# Side-chain requirements of a nanobody interface with a Paenibacillus DUF1878 protein

The target, a DUF1878 domain-containing protein from Paenibacillus, had the sequence: MNKEIELLKYQIKLMKMVIGGDSYPYFMYLLDHEVTEDQTNLLNSLMISMNSRRRYLVDNREINDTTALISDNILNKLQNHGITVQELNVNSMPNYHEFCGYIDKIMNSDINPKYLLTAMHRQSMFSELCELLLKDS

The starting binder, a nanobody, had the sequence: QVQLQESGGGLVQAGGSLRLSCAASGNVSNILEYGWYRQAPGKEREFVAGIIRGSTSYADSVKGRFTISRDNAKNTVYLQMNSLKPEDTAVYYCAAFDGLLFRDYWGQGTQVTVSS

The site comprised helices and adjoining loops of the target. On one side, the target's Arg55, Asp59, Arg61 and Leu69 met the binder's CDR1, CDR2 and framework. On the other, its Asn44, Ile48 and the stretch from Gln123 to Glu128 faced CDR3. Residues are numbered sequentially along each chain, rather than by an antibody scheme.

All structures and effects on binding came from computational prediction, and none was measured. Each step mutated the best binder so far, called the reference.

## 1. Phenylalanine 97 to glutamine

Phenylalanine 97 in CDR3 was changed to glutamine, and the predicted outcome was a large decline in binding. The ring had rested against the target's Phe126, and the variant could not be placed reliably on the target. A flexible, polar amide was probably a poor substitute for an aromatic surface.

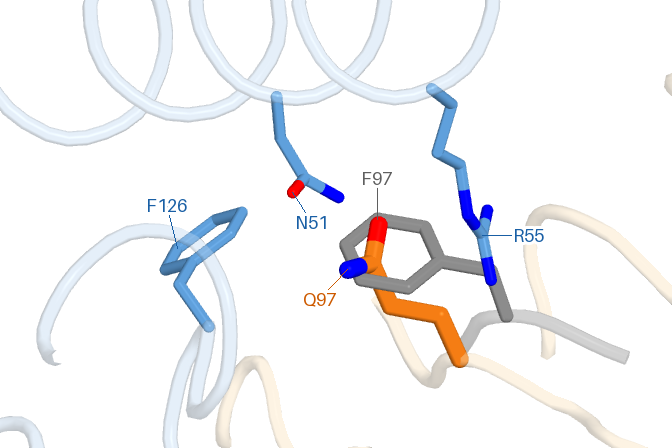
Phenylalanine 97 (old side chain, gray) to glutamine (new, orange), with the target's Asn51, Arg55 and Phe126 in blue. These views use one predicted model apiece and draw its polar contacts as dashes; the discussion ignores those that don't recur across predictions.

## 2. Arginine 103 to serine and aspartate 104 to glutamate

Introduced together into CDR3, arginine 103 to serine and aspartate 104 to glutamate were a major setback for predicted binding. Arg103 had hydrogen-bonded to the target's Gln123 backbone and lain against its Ser124, while Asp104 sat near the like-charged target residue Glu128. No dependable complex emerged. Serine lacks arginine's reach and glutamate kept the negative charge, but their effects could not be separated.

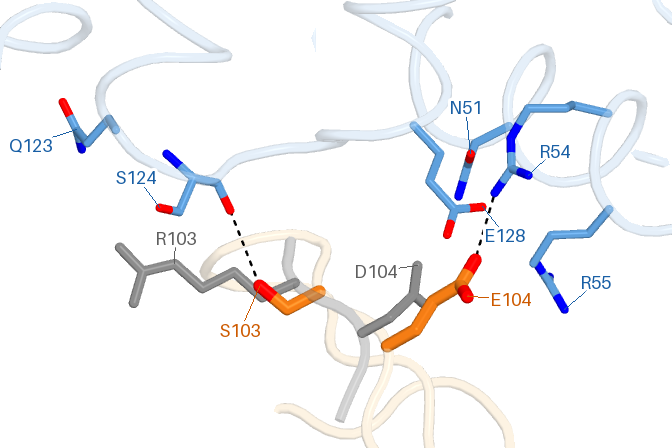
Arginine 103 to serine and aspartate 104 to glutamate, with target residues including Gln123, Ser124 and Glu128.

## 3. Phenylalanine 102 to valine

The phenylalanine 102 to valine variant was compared with the reference, and its predicted binding was judged far worse. This CDR3 ring had touched the target's Asn44, Ile48, Met125 and Phe126, and its backbone had hydrogen-bonded to that of Phe126. With valine, the binding arrangement became uncertain. Branching close to the main chain may have constrained the loop without replacing the ring's packing.

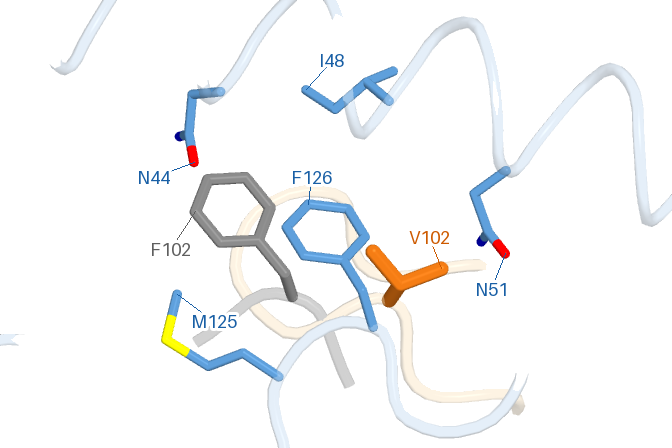
Phenylalanine 102 to valine, with the target's Asn44, Ile48, Asn51, Met125 and Phe126.

## 4. Leucine 32 to asparagine

Leucine 32 to asparagine, in CDR1, greatly weakened predicted binding. Leucine had made a hydrophobic contact with the target's Leu69, and the model found no convincing placement for the variant. A short, polar side chain presumably suited this nonpolar neighbour badly.

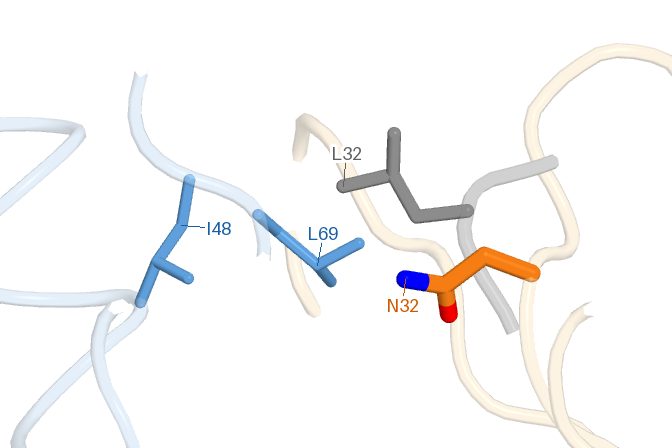
Leucine 32 to asparagine, with the target's Ile48 and Leu69.

## 5. Serine 57 to glutamate

With serine 57 mutated to glutamate in CDR2, predicted binding was weaker than for the reference. Serine had only grazed the target's Arg61, whereas glutamate formed a salt bridge with it, so the contacts did not explain the decline. Since the binder's Glu33 already paired with Arg61, another acid may have added too little to repay the cost of shedding water.

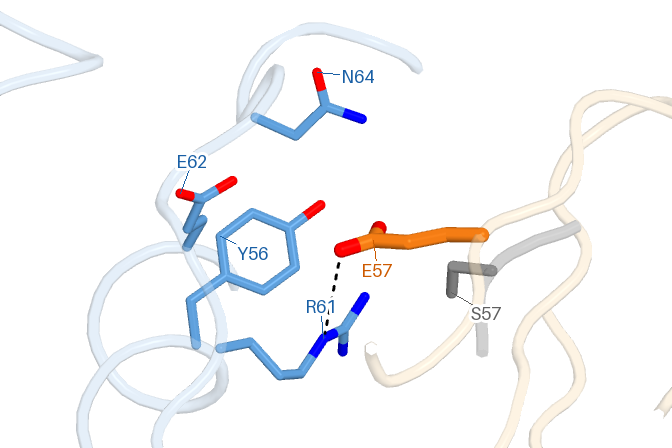
Serine 57 to glutamate, with the target's Tyr56, Arg61, Glu62 and Asn64.

## 6. Glutamate 33 to alanine

Next to the reference, the glutamate 33 to alanine variant was predicted to bind worse. This CDR1 glutamate had formed salt bridges with the target's Arg55 and Arg61, while alanine made no lasting contact. The basic patch had apparently lost a useful countercharge. The starting design remained the reference.

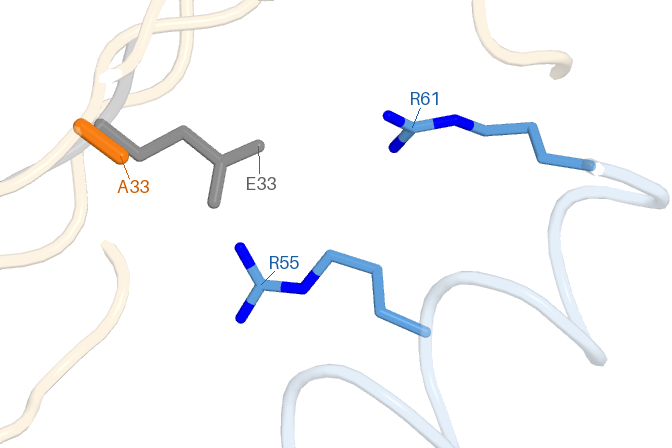
Glutamate 33 to alanine, with the target's Arg55 and Arg61.

## 7. Phenylalanine 102 to glycine

Phenylalanine 102 was changed to glycine, and the predicted outcome was an improvement in binding. The ring's packing disappeared, but the backbone hydrogen bond to the target's Phe126 survived, and the interface shifted around it. The binder's Leu32 reached the target's Ile48, Glu33 hydrogen-bonded to the target's Tyr56, and the Gly99 backbone bonded to the target's Asn44. The binder's Phe97 left Phe126 and now lay against the target's Arg55.

Size alone could not account for the order of glycine, phenylalanine and valine. Phenylalanine may have paid for its bulk through packing, while glycine offered a backbone freedom that let the loop settle. This variant became the reference.

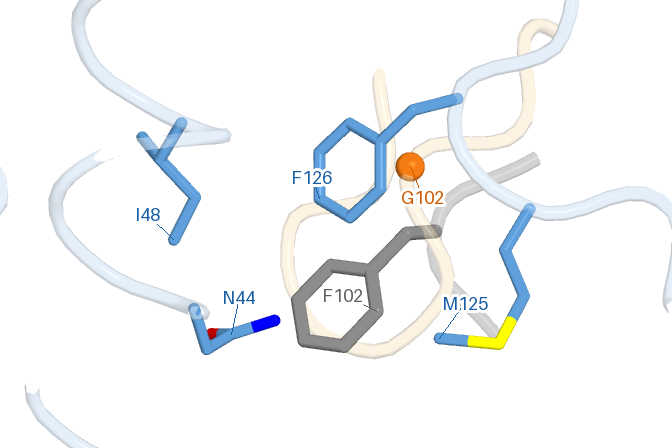
Phenylalanine 102 to glycine, with the target's Asn44, Ile48, Met125 and Phe126.

## 8. Phenylalanine 97 to glutamate and glycine 99 to tyrosine

Introduced into CDR3, phenylalanine 97 to glutamate and glycine 99 to tyrosine were a severe setback for predicted binding. Glu97 kept contact with the target's Arg55, adding a salt bridge to it and a hydrogen bond to its Asn51. The binder's Asp104 also paired with Arg55, and Tyr99 met the target's Ile48.

However, the backbone bonds from binder positions 99 and 100 to the target's Asn44 vanished, as did the Leu32 contact with Ile48 and the Glu33 bond to Tyr56. The new interactions seemingly displaced more valuable ones, though neither mutation could be blamed individually.

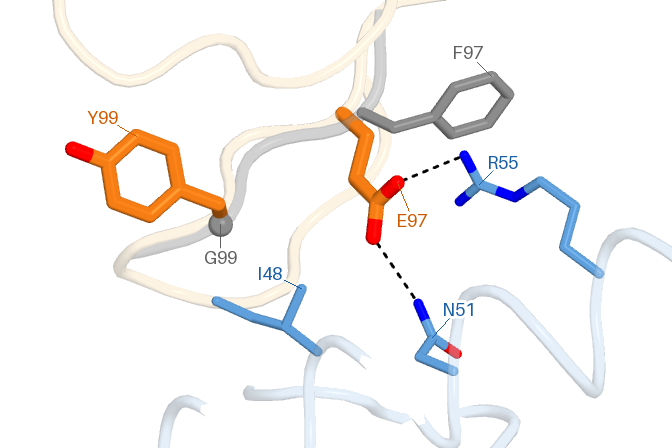
Phenylalanine 97 to glutamate and glycine 99 to tyrosine, with the target's Ile48, Asn51 and Arg55.

## 9. Glycine 99 to asparagine and arginine 103 to serine

The variant combining glycine 99 to asparagine with arginine 103 to serine was judged worse than the reference in predicted binding. Asn99 kept the backbone bond to the target's Asn44 and touched its Ile48, but the binder's Leu32 lost Ile48 and Leu100 lost Asn44. Ser103 retained none of arginine's contacts with the target's Gln123 and Ser124. Crowding at 99, lost reach at 103, or both may have been responsible.

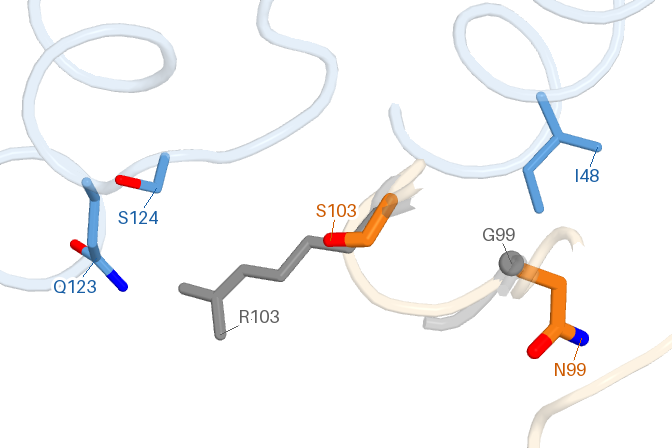
Glycine 99 to asparagine and arginine 103 to serine, with the target's Ile48, Gln123 and Ser124.

## 10. Leucine 100 to lysine and leucine 101 to glycine

Leucine 100 to lysine with leucine 101 to glycine, both in CDR3, weakened predicted binding. The Leu100 backbone had bonded to the target's Asn44, while Leu101 had covered its Met125 and bonded to its Phe126 backbone. Both replacements merely brushed the target, and the binder's Arg103 stopped packing against the target's Ser124. The loop appeared to have loosened, perhaps for want of a hydrophobic anchor.

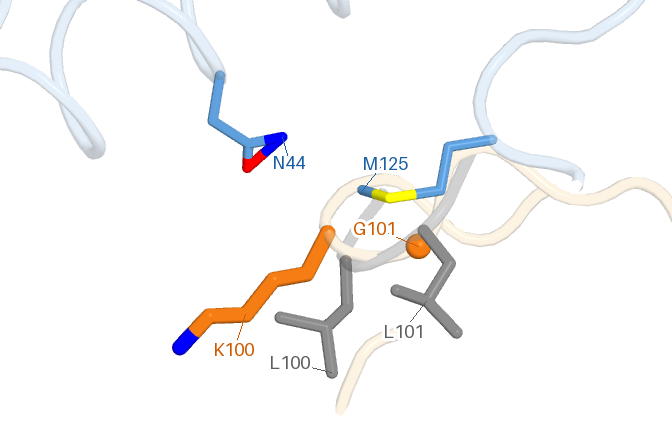
Leucine 100 to lysine and leucine 101 to glycine, with the target's Asn44 and Met125.

## 11. Leucine 100 to phenylalanine and glycine 102 to alanine

With leucine 100 mutated to phenylalanine and glycine 102 to alanine, predicted binding was far weaker than for the reference. Ala102 kept the backbone bond to the target's Phe126 and packed against it and Met125. Yet Phe100 lost the bond to the target's Asn44, Leu101 came off Met125, and Arg103 released the target's Gln123. Either addition of bulk could have pushed CDR3 out of position.

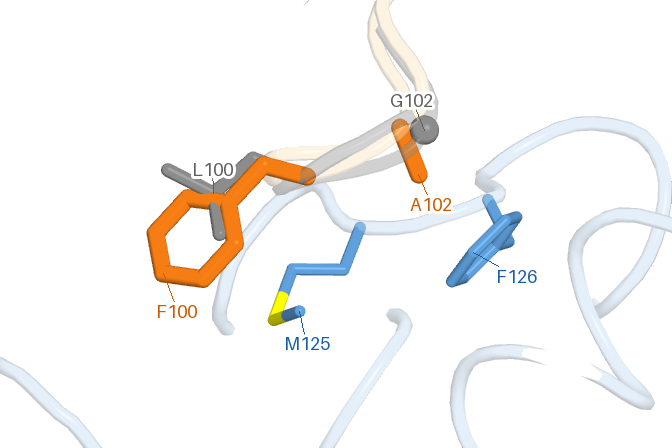
Leucine 100 to phenylalanine and glycine 102 to alanine, with the target's Met125 and Phe126.

## 12. Leucine 101 to methionine and glycine 102 to serine

Next to the reference, the variant with leucine 101 to methionine and glycine 102 to serine was predicted to bind much worse. Met101 reproduced leucine's contacts. Ser102 traded its backbone bond to the target's Phe126 for packing there and a hydrogen bond to the target's Asn51. Binder residues 99 and 100 let go of the target's Asn44, and Arg103 of its Gln123. This pattern cast suspicion on serine, although it was not tested alone.

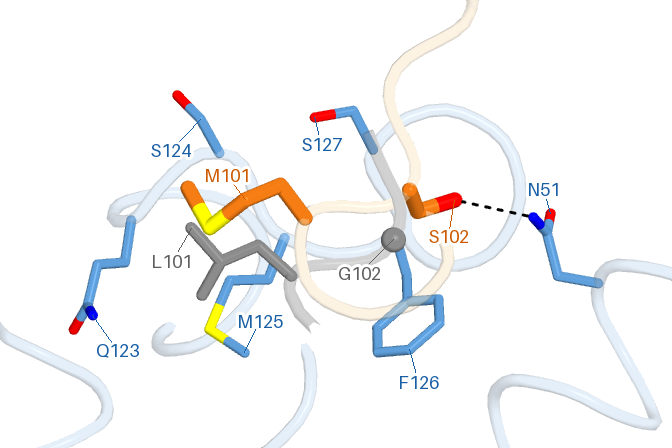
Leucine 101 to methionine and glycine 102 to serine, with target residues including Asn51, Met125 and Phe126.

## 13. Glutamate 33 to aspartate and arginine 53 to leucine

Glutamate 33 was changed to aspartate and arginine 53 to leucine, and the predicted outcome was a steep decline in binding. Glu33 had engaged the target's Arg55, Tyr56 and Arg61, while Arg53 in CDR2 had bonded to the target's Ala68 backbone. The resulting complex was too uncertain to interpret. Aspartate may have been too short, and a leucine side chain cannot donate a hydrogen bond.

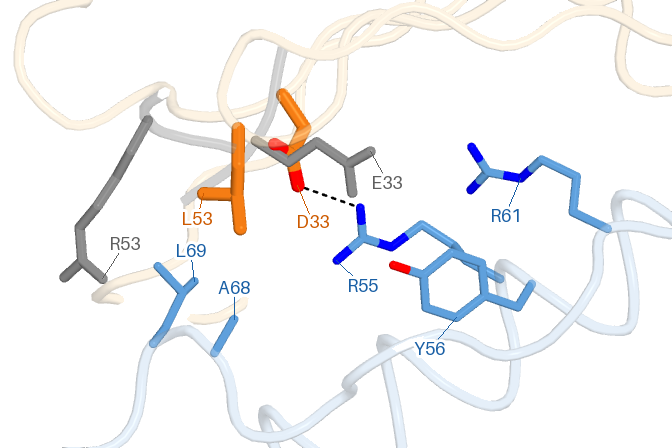
Glutamate 33 to aspartate and arginine 53 to leucine, with the target's Arg55, Tyr56, Arg61, Ala68 and Leu69.

## 14. Leucine 32 to glutamine

Introduced alone, leucine 32 to glutamine was a setback for predicted binding. Glutamine still touched the target's Leu69 but no longer its Ile48, and the binder's Gly99 lost its bond to the target's Asn44. Together with the asparagine result, this suggested that position 32 needed a nonpolar side chain.

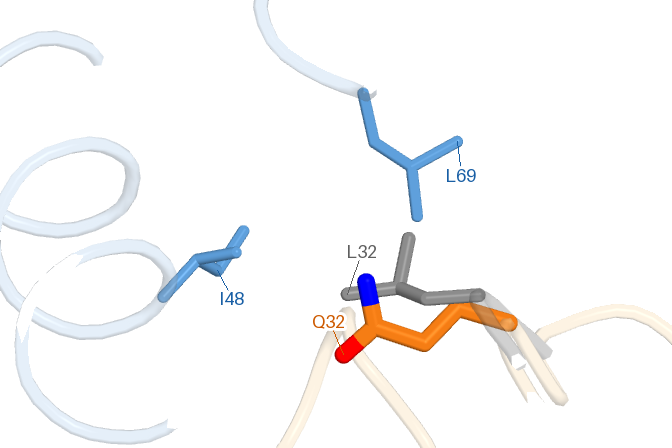
Leucine 32 to glutamine, with the target's Ile48 and Leu69.

## 15. Glutamate 33 to valine and leucine 101 to phenylalanine

The variant pairing glutamate 33 to valine with leucine 101 to phenylalanine was judged worse than the reference in predicted binding. Val33 touched the target's Leu69 but abandoned its Arg55, Tyr56 and Arg61, and the binder's Asp104 paired with Arg55 instead. Phe101 preserved leucine's contacts with the target's Met125 and Phe126. Given the alanine result at position 33, the missing glutamate was the likelier cause.

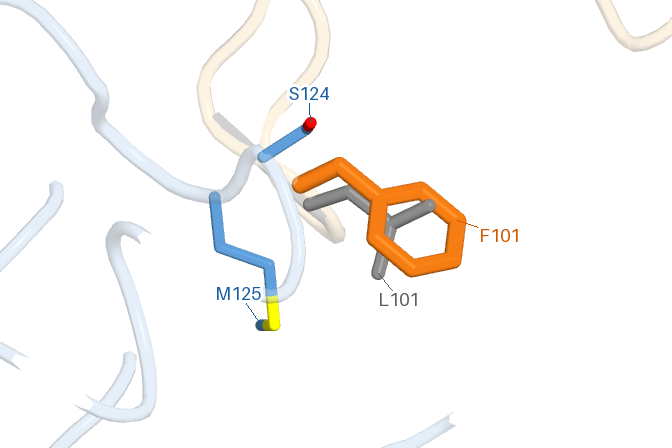
Leucine 101 to phenylalanine, with the target's Ser124 and Met125.

## 16. Isoleucine 52 to tyrosine and leucine 101 to phenylalanine

Isoleucine 52 to tyrosine with leucine 101 to phenylalanine strengthened predicted binding. In CDR2, Tyr52 kept isoleucine's packing against the target's Leu69 and added a hydrogen bond to that residue's backbone, although the binder's Arg53 lost its bond to the target's Ala68. Phe101 held the target's Met125 and Phe126 and now also reached its Phe27.

Each ring plausibly helped by extending an existing contact, but the gain could not be assigned to either. Both mutations joined Gly102 in the new reference.

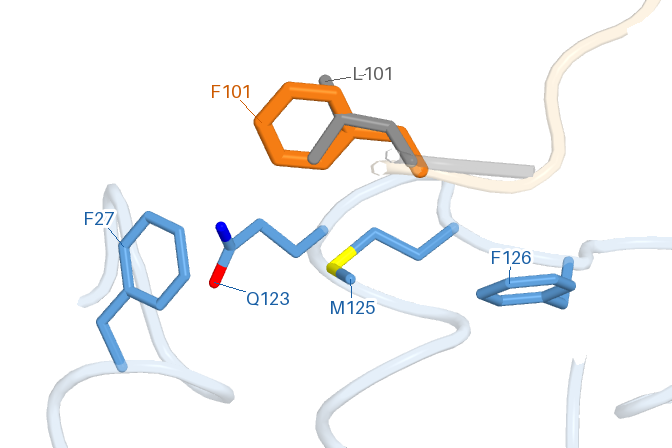
Leucine 101 to phenylalanine, with the target's Phe27, Gln123, Met125 and Phe126.

## 17. Tyrosine 52 to leucine and phenylalanine 101 to leucine

With tyrosine 52 and phenylalanine 101 both mutated to leucine, predicted binding was weaker than for the reference. Leu52 still packed against the target's Leu69 but lacked the hydrogen bond, and Leu101 no longer reached the target's Phe27. This supported the value of the aromatic pair without separating its members, and both rings were retained.

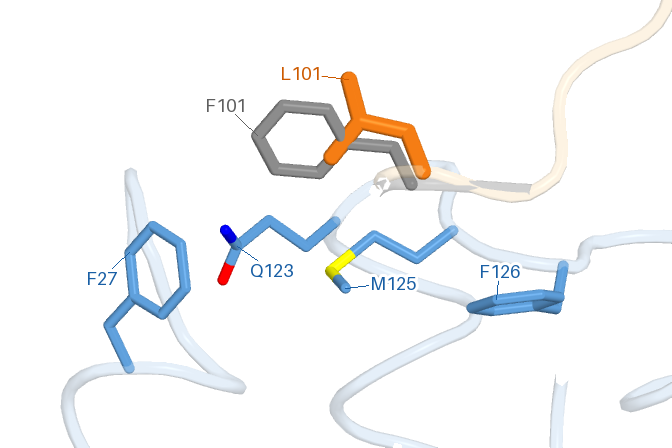
Phenylalanine 101 to leucine, with the target's Phe27, Gln123, Met125 and Phe126.

## The resulting design and what the target favored

The best design, from step 16, carried isoleucine 52 to tyrosine, leucine 101 to phenylalanine and phenylalanine 102 to glycine. Its interface was modelled with confidence, and it was predicted to bind far better than the starting nanobody.

Its sequence was: QVQLQESGGGLVQAGGSLRLSCAASGNVSNILEYGWYRQAPGKEREFVAGIYRGSTSYADSVKGRFTISRDNAKNTVYLQMNSLKPEDTAVYYCAAFDGLFGRDYWGQGTQVTVSS

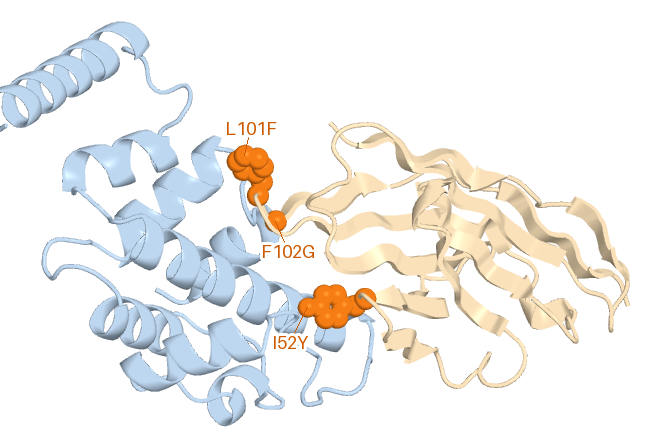
The final complex, with the target in pale blue, the binder in pale orange and the side chains that differ from the start as orange spheres.

The predictions favored a CDR3 held largely through backbone hydrogen bonds, from binder residues 99 and 100 to the target's Asn44 and from residue 101 to the target's Phe126. Glycine was the preferred residue at 102, apparently because it let the loop adopt this arrangement. The best design also kept Gly99 and Leu100, an aromatic Phe97 against the target's Arg55, and a long Arg103 reaching the target's Gln123 and Ser124 backbone.

Elsewhere, the predictions favored a hydrophobic leucine at binder position 32, against the target's Ile48 and Leu69, and glutamate at 33, facing the target's Arg55, Tyr56 and Arg61. Tyr52 and Phe101 were favored as a pair, the first at the target's Leu69 and the second at its Phe27 and Met125. Framework residues Tyr37 and Phe47 contacted the target's Asp59 in both the starting and final designs, but were never varied.

The predictions argued against polar replacements at 32 and 97, loss of the glutamate at 33, an added acid at 57 and valine at 102. Combinations that enlarged Gly99 or Gly102 or shortened Arg103 also fared poorly. New salt bridges and packing contacts did not ensure better predicted binding, particularly when they came at the expense of the CDR3 backbone bonds.